# Side-chain changes in a minibinder against a bacterial DUF6924 domain-containing protein

The target was a bacterial DUF6924 domain-containing protein.

Target sequence: MKNLPQTDDSLVVRTDFSNAAAWDAIRSAIDEPAGEFKAYVEWISDPGYDGLTPEQLRPFAPAGSGINYLFIVDQITITHPEHPVLVLDLSAEPGRTFRVVPSALADVENNLSIANMEFADFADSVEPDGIFRGFSQS

Starting binder sequence: SNLTPEEKMQRKKEKLIERTIRLGREILRKTGKSKEQIEEILKKMRPGLKEALKDVTDRGKLFPTAGKVMMYYLSQ

Co-folded model of the target and the binder:
Amino acid sequence: MKNLPQTDDSLVVRTDFSNAAAWDAIRSAIDEPAGEFKAYVEWISDPGYDGLTPEQLRPFAPAGSGINYLFIVDQITITHPEHPVLVLDLSAEPGRTFRVVPSALADVENNLSIANMEFADFADSVEPDGIFRGFSQS
Amino acid sequence: SNLTPEEKMQRKKEKLIERTIRLGREILRKTGKSKEQIEEILKKMRPGLKEALKDVTDRGKLFPTAGKVMMYYLSQ
């Protein structure tokens, strides 16, 4: 099992392999545009990552790898009705997390990938249940 | 890094332009247009994006501005 790939796309790492249909549905939801843009992601579905925690994943994205954050599809993502994807900071506050619904993942991915916003901008903006569901509409 | 706020903003704009062009190409491929037709549209879109983003200083306007320009060129 090798380090996570260095790529221009953001990574979505699968850590729960219990439900292939849910995995496929979550990928489709992430790929749908939520507006004029979509998320640019590379899917990492290696069974060697099955059941790994964020702490156990961090060594596969070492410092200097160019990987500043990860999207993680874990057990909660698979089983929760809204499929909230875990987002892990590897840079500013390593180990910090929040969750994002698939329909809002593109907002997070686009802004983080070009450094238009910081991880904390999203992590501080989550709803009371720890989930980012998009920018405010009011 | 030692980049000024203006240099950081310019780098964001450059990355956004390339992502917008990439998305525009992807959308146009689904329309059945030839490679030559697609690239001719994108050739016009790129300077349009540069011009529209040139004086943007509000990071909250970057994606909406790029999106409007993209949709304009895709709908011509």
């Amino acid at each position: 099992m090798k380090n996570l790939p260095q790529t221009d796309d953001s990574l979505v790492v699968r850590t729960d392999f219990s439900n292939a249909a849910a995995w496929d549905a979550i990928r489709s939801a992430i790929d749908e545009p939520a507006g004029e843009f979509k998320a640019y992601v590379e899917w990492i579905s290696d069974p060697g990552y099955d059941g790994l925690t964020p702490e156990q994943l961090r060594p596969f994205a070492p410092a200097g790898s160019g990987i500043n954050y990860l999207f993680i599809v874990d057990q909660i993502t698979i089983t929760h009705p809204e499929h909230p994807v875990l987002v892990l900071d590897l840079s500013a506050e390593p180990g910090r997390t929040f969750r994002v619904v698939p329909s809002a993942l593109a907002d997070v991915e686009n802004n983080l990938s070009i450094a238009n916003m910081e991880f904390a901008d999203f992590a501080d903006s989550v709803e009371p249940d720890g989930i980012f569901r998009g920018f405010s509409q009011s | 890094s030692n980049l000024t706020p203006e240099e950081k903003m310019q780098r964001k704009k450059e990355k956004l332009i390339e992502r917008t062009i990439r998305l525009g190409r992807e959308i146009l491929r689904k329309t059945g247009k030839s490679k030559e037709q697609i690239e001719e549209i994108l050739k016009k879109m790129r300077p349009g994006l540069k011009e529209a983003l040139k004086d943007v200083t509000d990071r909250g306007k970057l994606f909406p501005t790029a999106g409007k320009v993209m949709m304009y060129y895709l709908s011509q």

All structures and binding outcomes described here were predicted by computation, and none was measured in an assay.

## Serine in place of Phe63

For the candidate with serine in place of binder Phe63, binding to the target probably deteriorated. In the parent sequence, this phenylalanine on helix 3 lay against target Phe37, Asn110 and Ile114. The candidate could not be placed reliably on the target, plausibly because a small polar side chain left that largely hydrophobic patch uncovered.

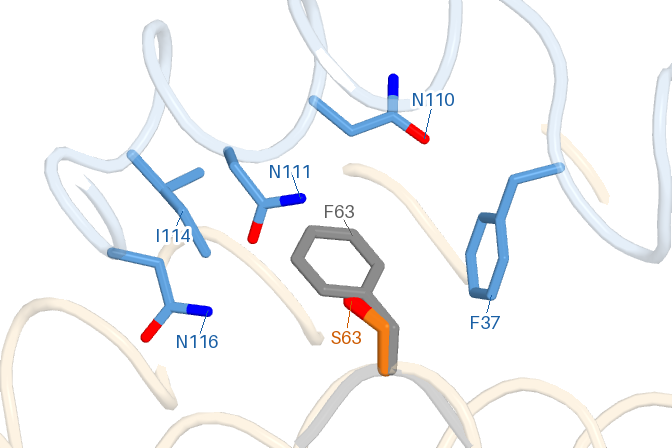
Serine (orange) in place of Phe63 (gray), overlaid on the parent pose, with target Phe37, Asn110 and Ile114 (blue). These views use one predicted model apiece and draw its polar contacts as dashes; only those that persist from model to model count as bonds in the text.

## Arginine, lysine, leucine and threonine in place of Leu16, Arg19, Arg22 and Leu62, respectively

Owing to these four binder changes, the modelled complex weakened. On helix 1, Arg19 had formed a salt bridge with target Glu109 and a hydrogen bond with target Ser113, while Arg22 had paired with target Asp9. Leu16 had rested on target Phe37, and Leu62 had grazed target Asn116. No dependable pose emerged; disturbed charge pairing was one possible cause.

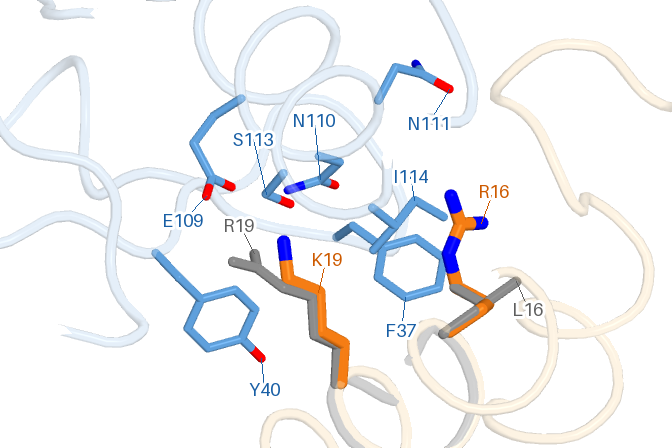
Lysine in place of Arg19 and arginine in place of Leu16, overlaid on the parent pose near target Phe37 and Glu109.

## Arginine, phenylalanine, alanine and glycine in place of Lys12, Leu23, Leu62 and Ala66

If the binder underwent these changes, its complex was expected to form less readily. Lys12 had contacted target Asn116, and Leu23 target Phe37 and Lys38, whereas Leu62 and Ala66 were marginal to the interface. The new arrangement was uncertain. Extra bulk at position 23 or a helix-loosening glycine might have contributed.

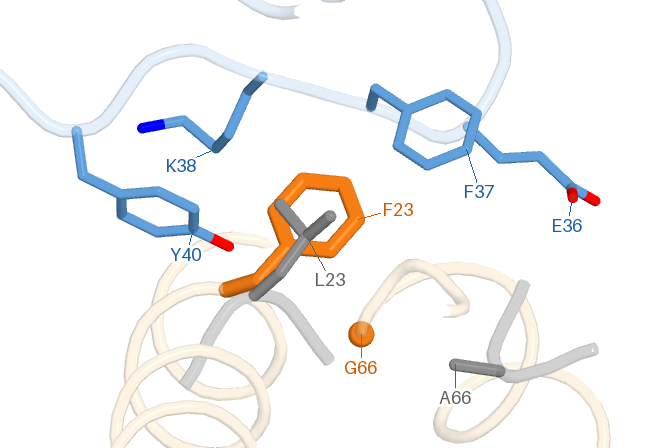
Phenylalanine in place of Leu23 and glycine in place of Ala66, near target Phe37 and Lys38.

## Glutamine in place of Phe63

What glutamine in place of binder Phe63 produced was weaker predicted binding. Although longer than serine, glutamine likewise yielded no trustworthy pose. Together, the two candidates suggested that target Phe37 and Ile114 preferred a broad nonpolar partner to a polar one of either length.

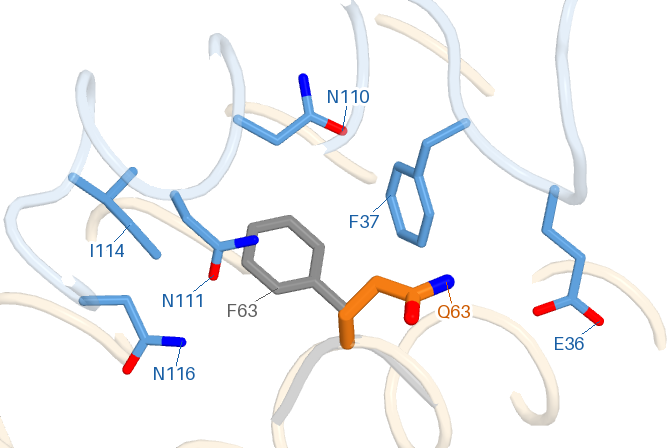
Glutamine in place of Phe63, overlaid on the parent pose near target Phe37 and Ile114.

## Valine, asparagine, methionine and leucine in place of Arg19, Arg22, Phe63 and Met71

In the predictions, this candidate looked like a worse binder than the parent sequence. It gave up both helix 1 arginines that paired with target Glu109 and Asp9, the ring beside target Phe37, and a methionine touching target Glu36. Its placement was unresolved, and no single change could be blamed.

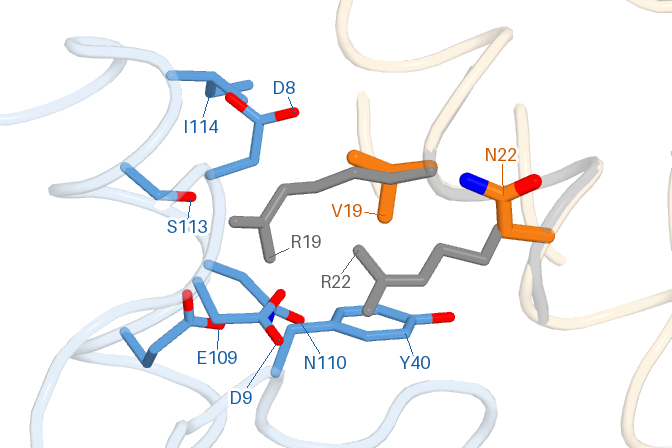
Valine in place of Arg19 and asparagine in place of Arg22, overlaid on the parent pose near target Asp9 and Glu109.

## Tyrosine, tyrosine, isoleucine and tryptophan in place of Lys12, Arg19, Leu23 and Glu26

For the candidate with these helix 1 changes, predicted binding deteriorated. Neutral aromatic rings could not reproduce the salt bridges from binder Arg19 to target Glu109 or from binder Glu26 to target Lys38. Without a credible pose, their own contacts remained unknown.

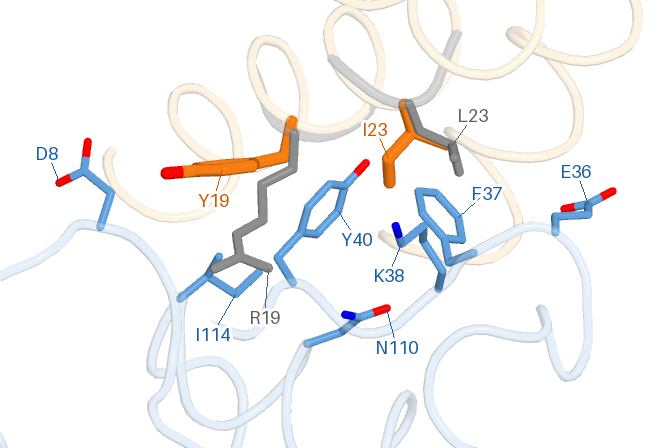
Tyrosine in place of Arg19 and isoleucine in place of Leu23, overlaid on the parent pose near target Phe37 and Tyr40.

## Alanine in place of Leu23

Owing to alanine in place of binder Leu23, the modelled complex strengthened greatly, and this candidate became the parent sequence. Alanine still touched target Phe37 but lost leucine's contact with target Lys38 and its backbone hydrogen bond to target Tyr40. Elsewhere, binder Lys12 gained a hydrogen bond to target Asn116, while Leu16 left target Phe37, Arg19 lost its backbone bond to target Tyr40, and Glu26 parted from target Lys38.

These contacts did not readily explain the gain. Perhaps the smaller side chain let helix 1 settle more comfortably against the target.

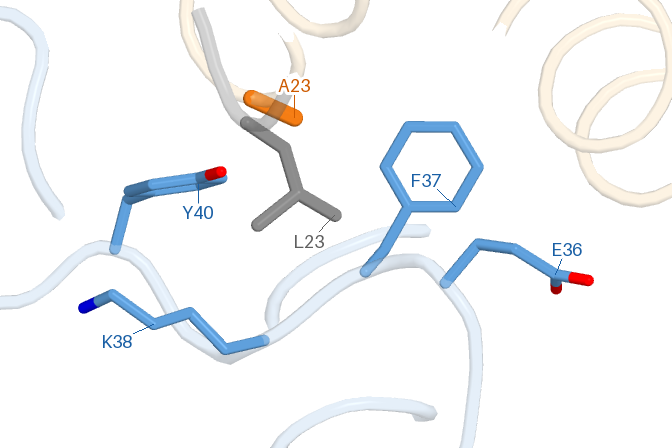
Alanine in place of Leu23, near target Phe37, Lys38 and Tyr40.

## Lysine, glutamate, alanine and glutamine in place of Ile27, Lys35, Gly67 and Met71

If the binder underwent these changes, its complex was expected to form more readily, and all four entered the parent sequence. Three converged on target Glu36: Lys27 made a salt bridge where isoleucine had no lasting contact, Ala67 packed where glycine had only brushed, and Gln71 added a hydrogen bond to the packing methionine had provided. Position 35, on helix 2, stayed clear of the target.

Binder Glu26 also gained packing and a hydrogen bond with target Tyr40, while Met70 drew back from target Glu36. A positive charge and a hydrogen-bond donor plausibly suited that acidic loop residue, although no change was tested alone.

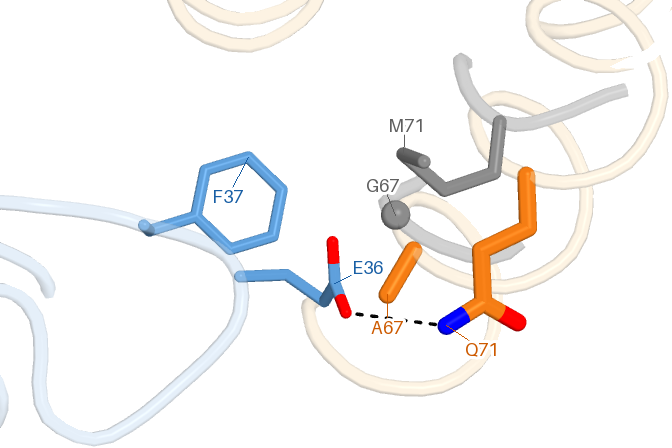
Alanine in place of Gly67 and glutamine in place of Met71, near target Glu36 and Phe37.

## Tryptophan in place of Glu26

What tryptophan in place of binder Glu26 produced was much weaker predicted binding. Glutamate had leaned on target Tyr40 and hydrogen-bonded to it, whereas the indole lay against target Pro33 and Lys38. Neither this packing nor an added hydrogen bond from binder Arg59 to the backbone of target Asn116 appeared to compensate.

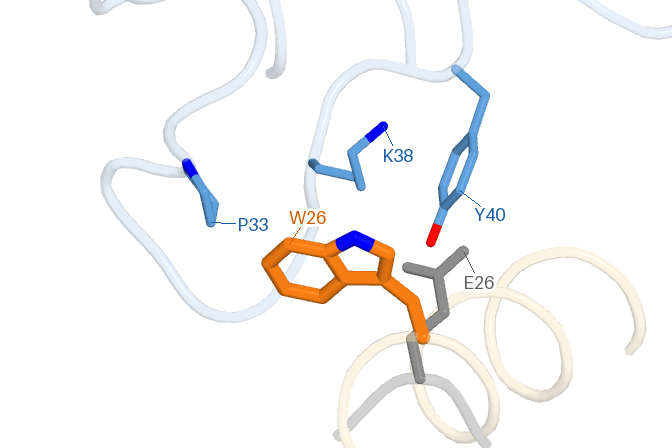
Tryptophan in place of Glu26, near target Pro33, Lys38 and Tyr40.

## Aspartate, lysine, methionine and lysine in place of Lys12, Ala23, Phe63 and Ala66

As modelled, this candidate looked like a far worse binder than the parent sequence. It docked differently: Lys23 left target Phe37 and Tyr40 and scarcely reached target Asn116, Met63 moved onto target Ala115 and Asn116, and Lys66 hydrogen-bonded to that asparagine. Asp12 retained only the contact with target Ile114. Two long, charged side chains may have fitted poorly where alanines had adjoined target Phe37, though the other changes could also have mattered.

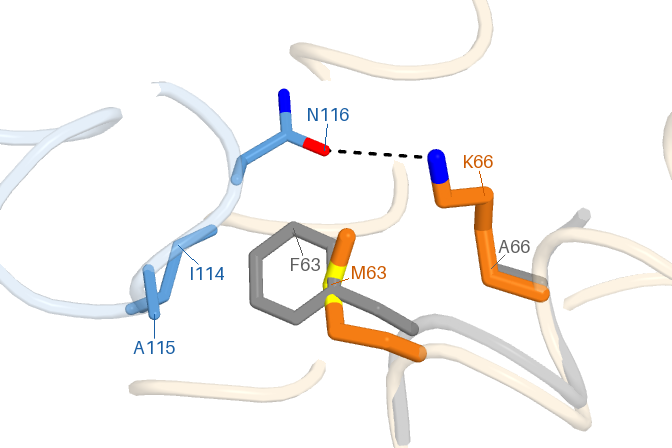
Methionine in place of Phe63 and lysine in place of Ala66, with the parent binder overlaid on the new pose near target Ile114, Ala115 and Asn116.

## Tyrosine in place of Glu26

For the candidate with tyrosine in place of binder Glu26, predicted binding deteriorated sharply. The ring met target Lys38, and the interactions with target Tyr40 disappeared. As with tryptophan, an aromatic side chain seemed a poor substitute for a flexible carboxylate able to accept a hydrogen bond.

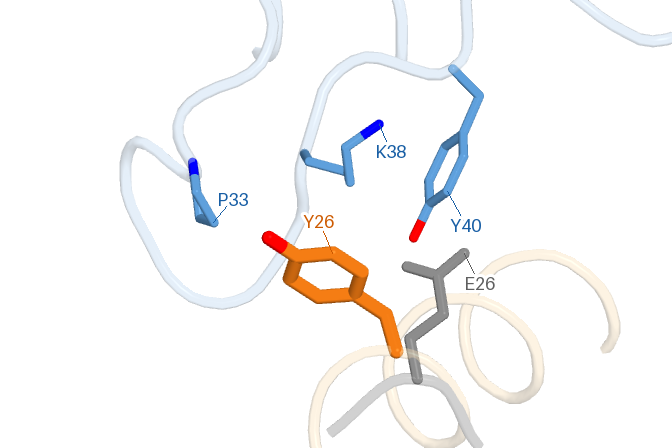
Tyrosine in place of Glu26, near target Pro33, Lys38 and Tyr40.

## Methionine, leucine, serine and tyrosine in place of Arg19, Glu26, Ala66 and Met70

Owing to these binder changes, the computed complex weakened greatly, and no convincing pose was found. Nonpolar side chains could not supply the polar bonds of Arg19 with target Glu109 and Ser113, or of Glu26 with target Tyr40. Those losses seemed likelier causes than replacing Ala66 and Met70, which had only skimmed the target, but the effects were not separated.

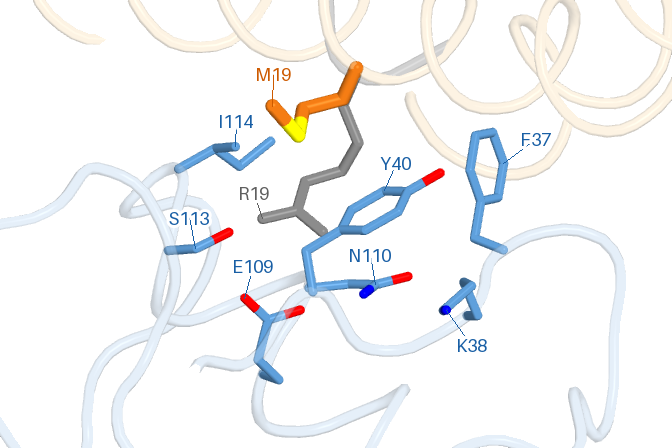
Methionine in place of Arg19, overlaid on the parent pose near target Tyr40, Glu109 and Ser113.

## Glutamine, threonine, valine and methionine in place of Lys12, Arg19, Arg22 and Arg59

If the binder underwent these changes, its complex was expected to form far less readily. The three arginines had paired with target Glu109, Asp9 and Asp121, respectively, and Lys12 had hydrogen-bonded to target Asn116. The candidate had no well-defined pose, consistent with a need for positive charge opposite these acidic residues.

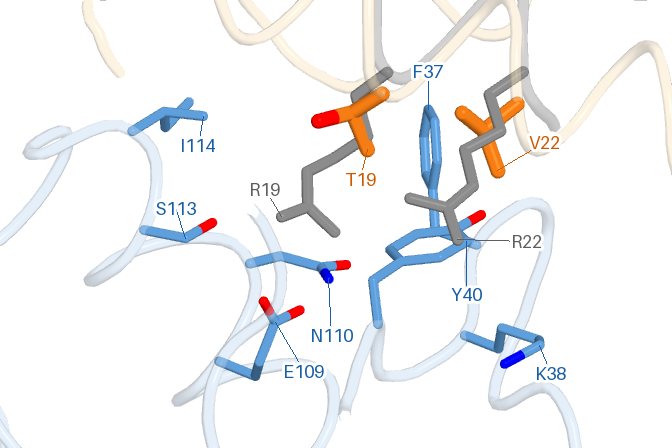
Threonine in place of Arg19 and valine in place of Arg22, near target Tyr40 and Glu109.

## Lysine in place of Arg19

What lysine in place of binder Arg19 produced was weaker predicted binding. Lysine nevertheless kept the same kinds of contact with target Tyr40, Glu109 and Ser113. Binder Lys27 and Met70 gained packing on target Glu36, and Arg59 a bond to the backbone of target Asn116, but Glu26 lost its hydrogen bond to target Tyr40. That loss, or the absence of arginine's broad guanidinium group, might explain why conserving the charge was insufficient.

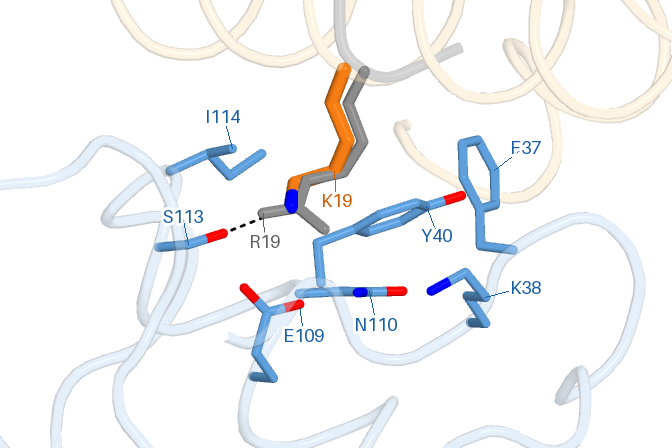
Lysine in place of Arg19, near target Tyr40, Glu109 and Ser113.

## Isoleucine, valine, tyrosine and phenylalanine in place of Lys15, Thr20, Arg22 and Glu26

In the predictions, this candidate looked like a much worse binder than the parent sequence. Binder Lys15 and Thr20 had rested on target Ile114 and Phe37, while Arg22 and Glu26 had made polar bonds with target Asp9 and Tyr40. The more hydrophobic candidate could not be positioned with confidence. Its outcome matched those of other aromatics at position 26, without isolating that change.

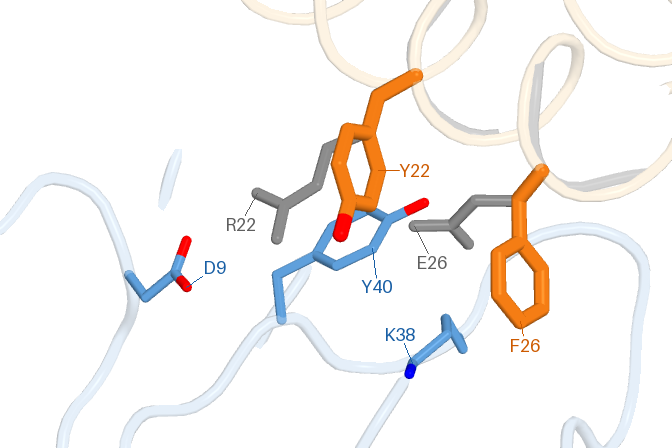
Tyrosine in place of Arg22 and phenylalanine in place of Glu26, overlaid on the parent pose near target Asp9 and Tyr40.

## Histidine in place of Lys27

For the candidate with histidine in place of binder Lys27, predicted binding persisted essentially unchanged, and the parent sequence was retained. The salt bridge with target Glu36 gave way to a hydrogen bond with its backbone. Binder Arg19 gained a hydrogen bond to target Asn110, and Met70 packed against target Glu36. These gains may have offset the lost charge pair.

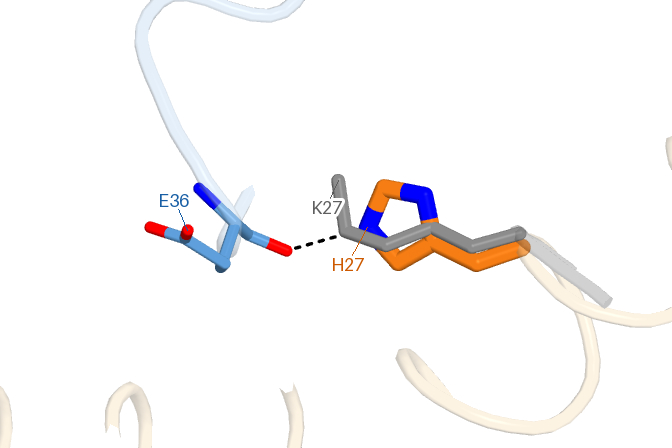
Histidine in place of Lys27, near target Glu36.

## The resulting design and the target's preferences

The best design carried alanine in place of Leu23, lysine in place of Ile27, glutamate in place of Lys35, alanine in place of Gly67 and glutamine in place of Met71. It was predicted to bind far better than the starting design, through a confidently modelled interface.

Final binder sequence: SNLTPEEKMQRKKEKLIERTIRAGREKLRKTGKSEEQIEEILKKMRPGLKEALKDVTDRGKLFPTAAKVMQYYLSQ

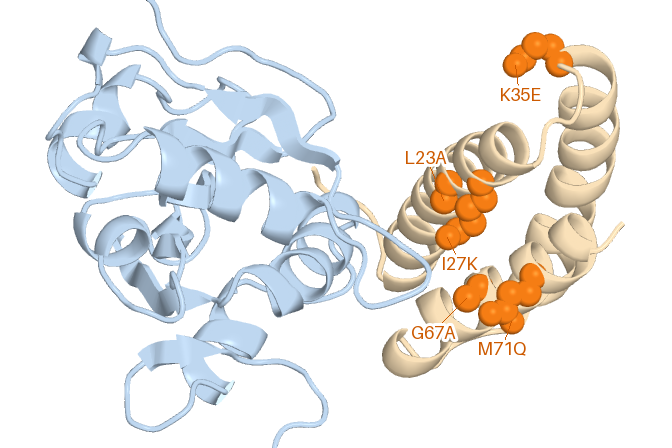
The whole final complex, with the target pale blue, the binder pale orange and side chains differing from the start as orange spheres.

The predictions favored a binder that covered target Phe37 and Ile114 with Phe63 and kept a small side chain, alanine, at position 23. Around this centre they favored arginines at binder positions 19, 22 and 59, opposite target Glu109, Asp9 and Asp121, although only Arg19 was tested individually. They also favored Glu26 against target Tyr40 and, as a group, Lys27, Ala67 and Gln71 around target Glu36, with histidine tolerated at position 27. Binder Lys12, Lys15 and Thr20 completed the interface.

The predictions disfavored polar replacements for Phe63, aromatic rings at position 26 and even lysine at position 19, as well as combinations that stripped away the interface arginines or put long, charged side chains at positions 23 and 66.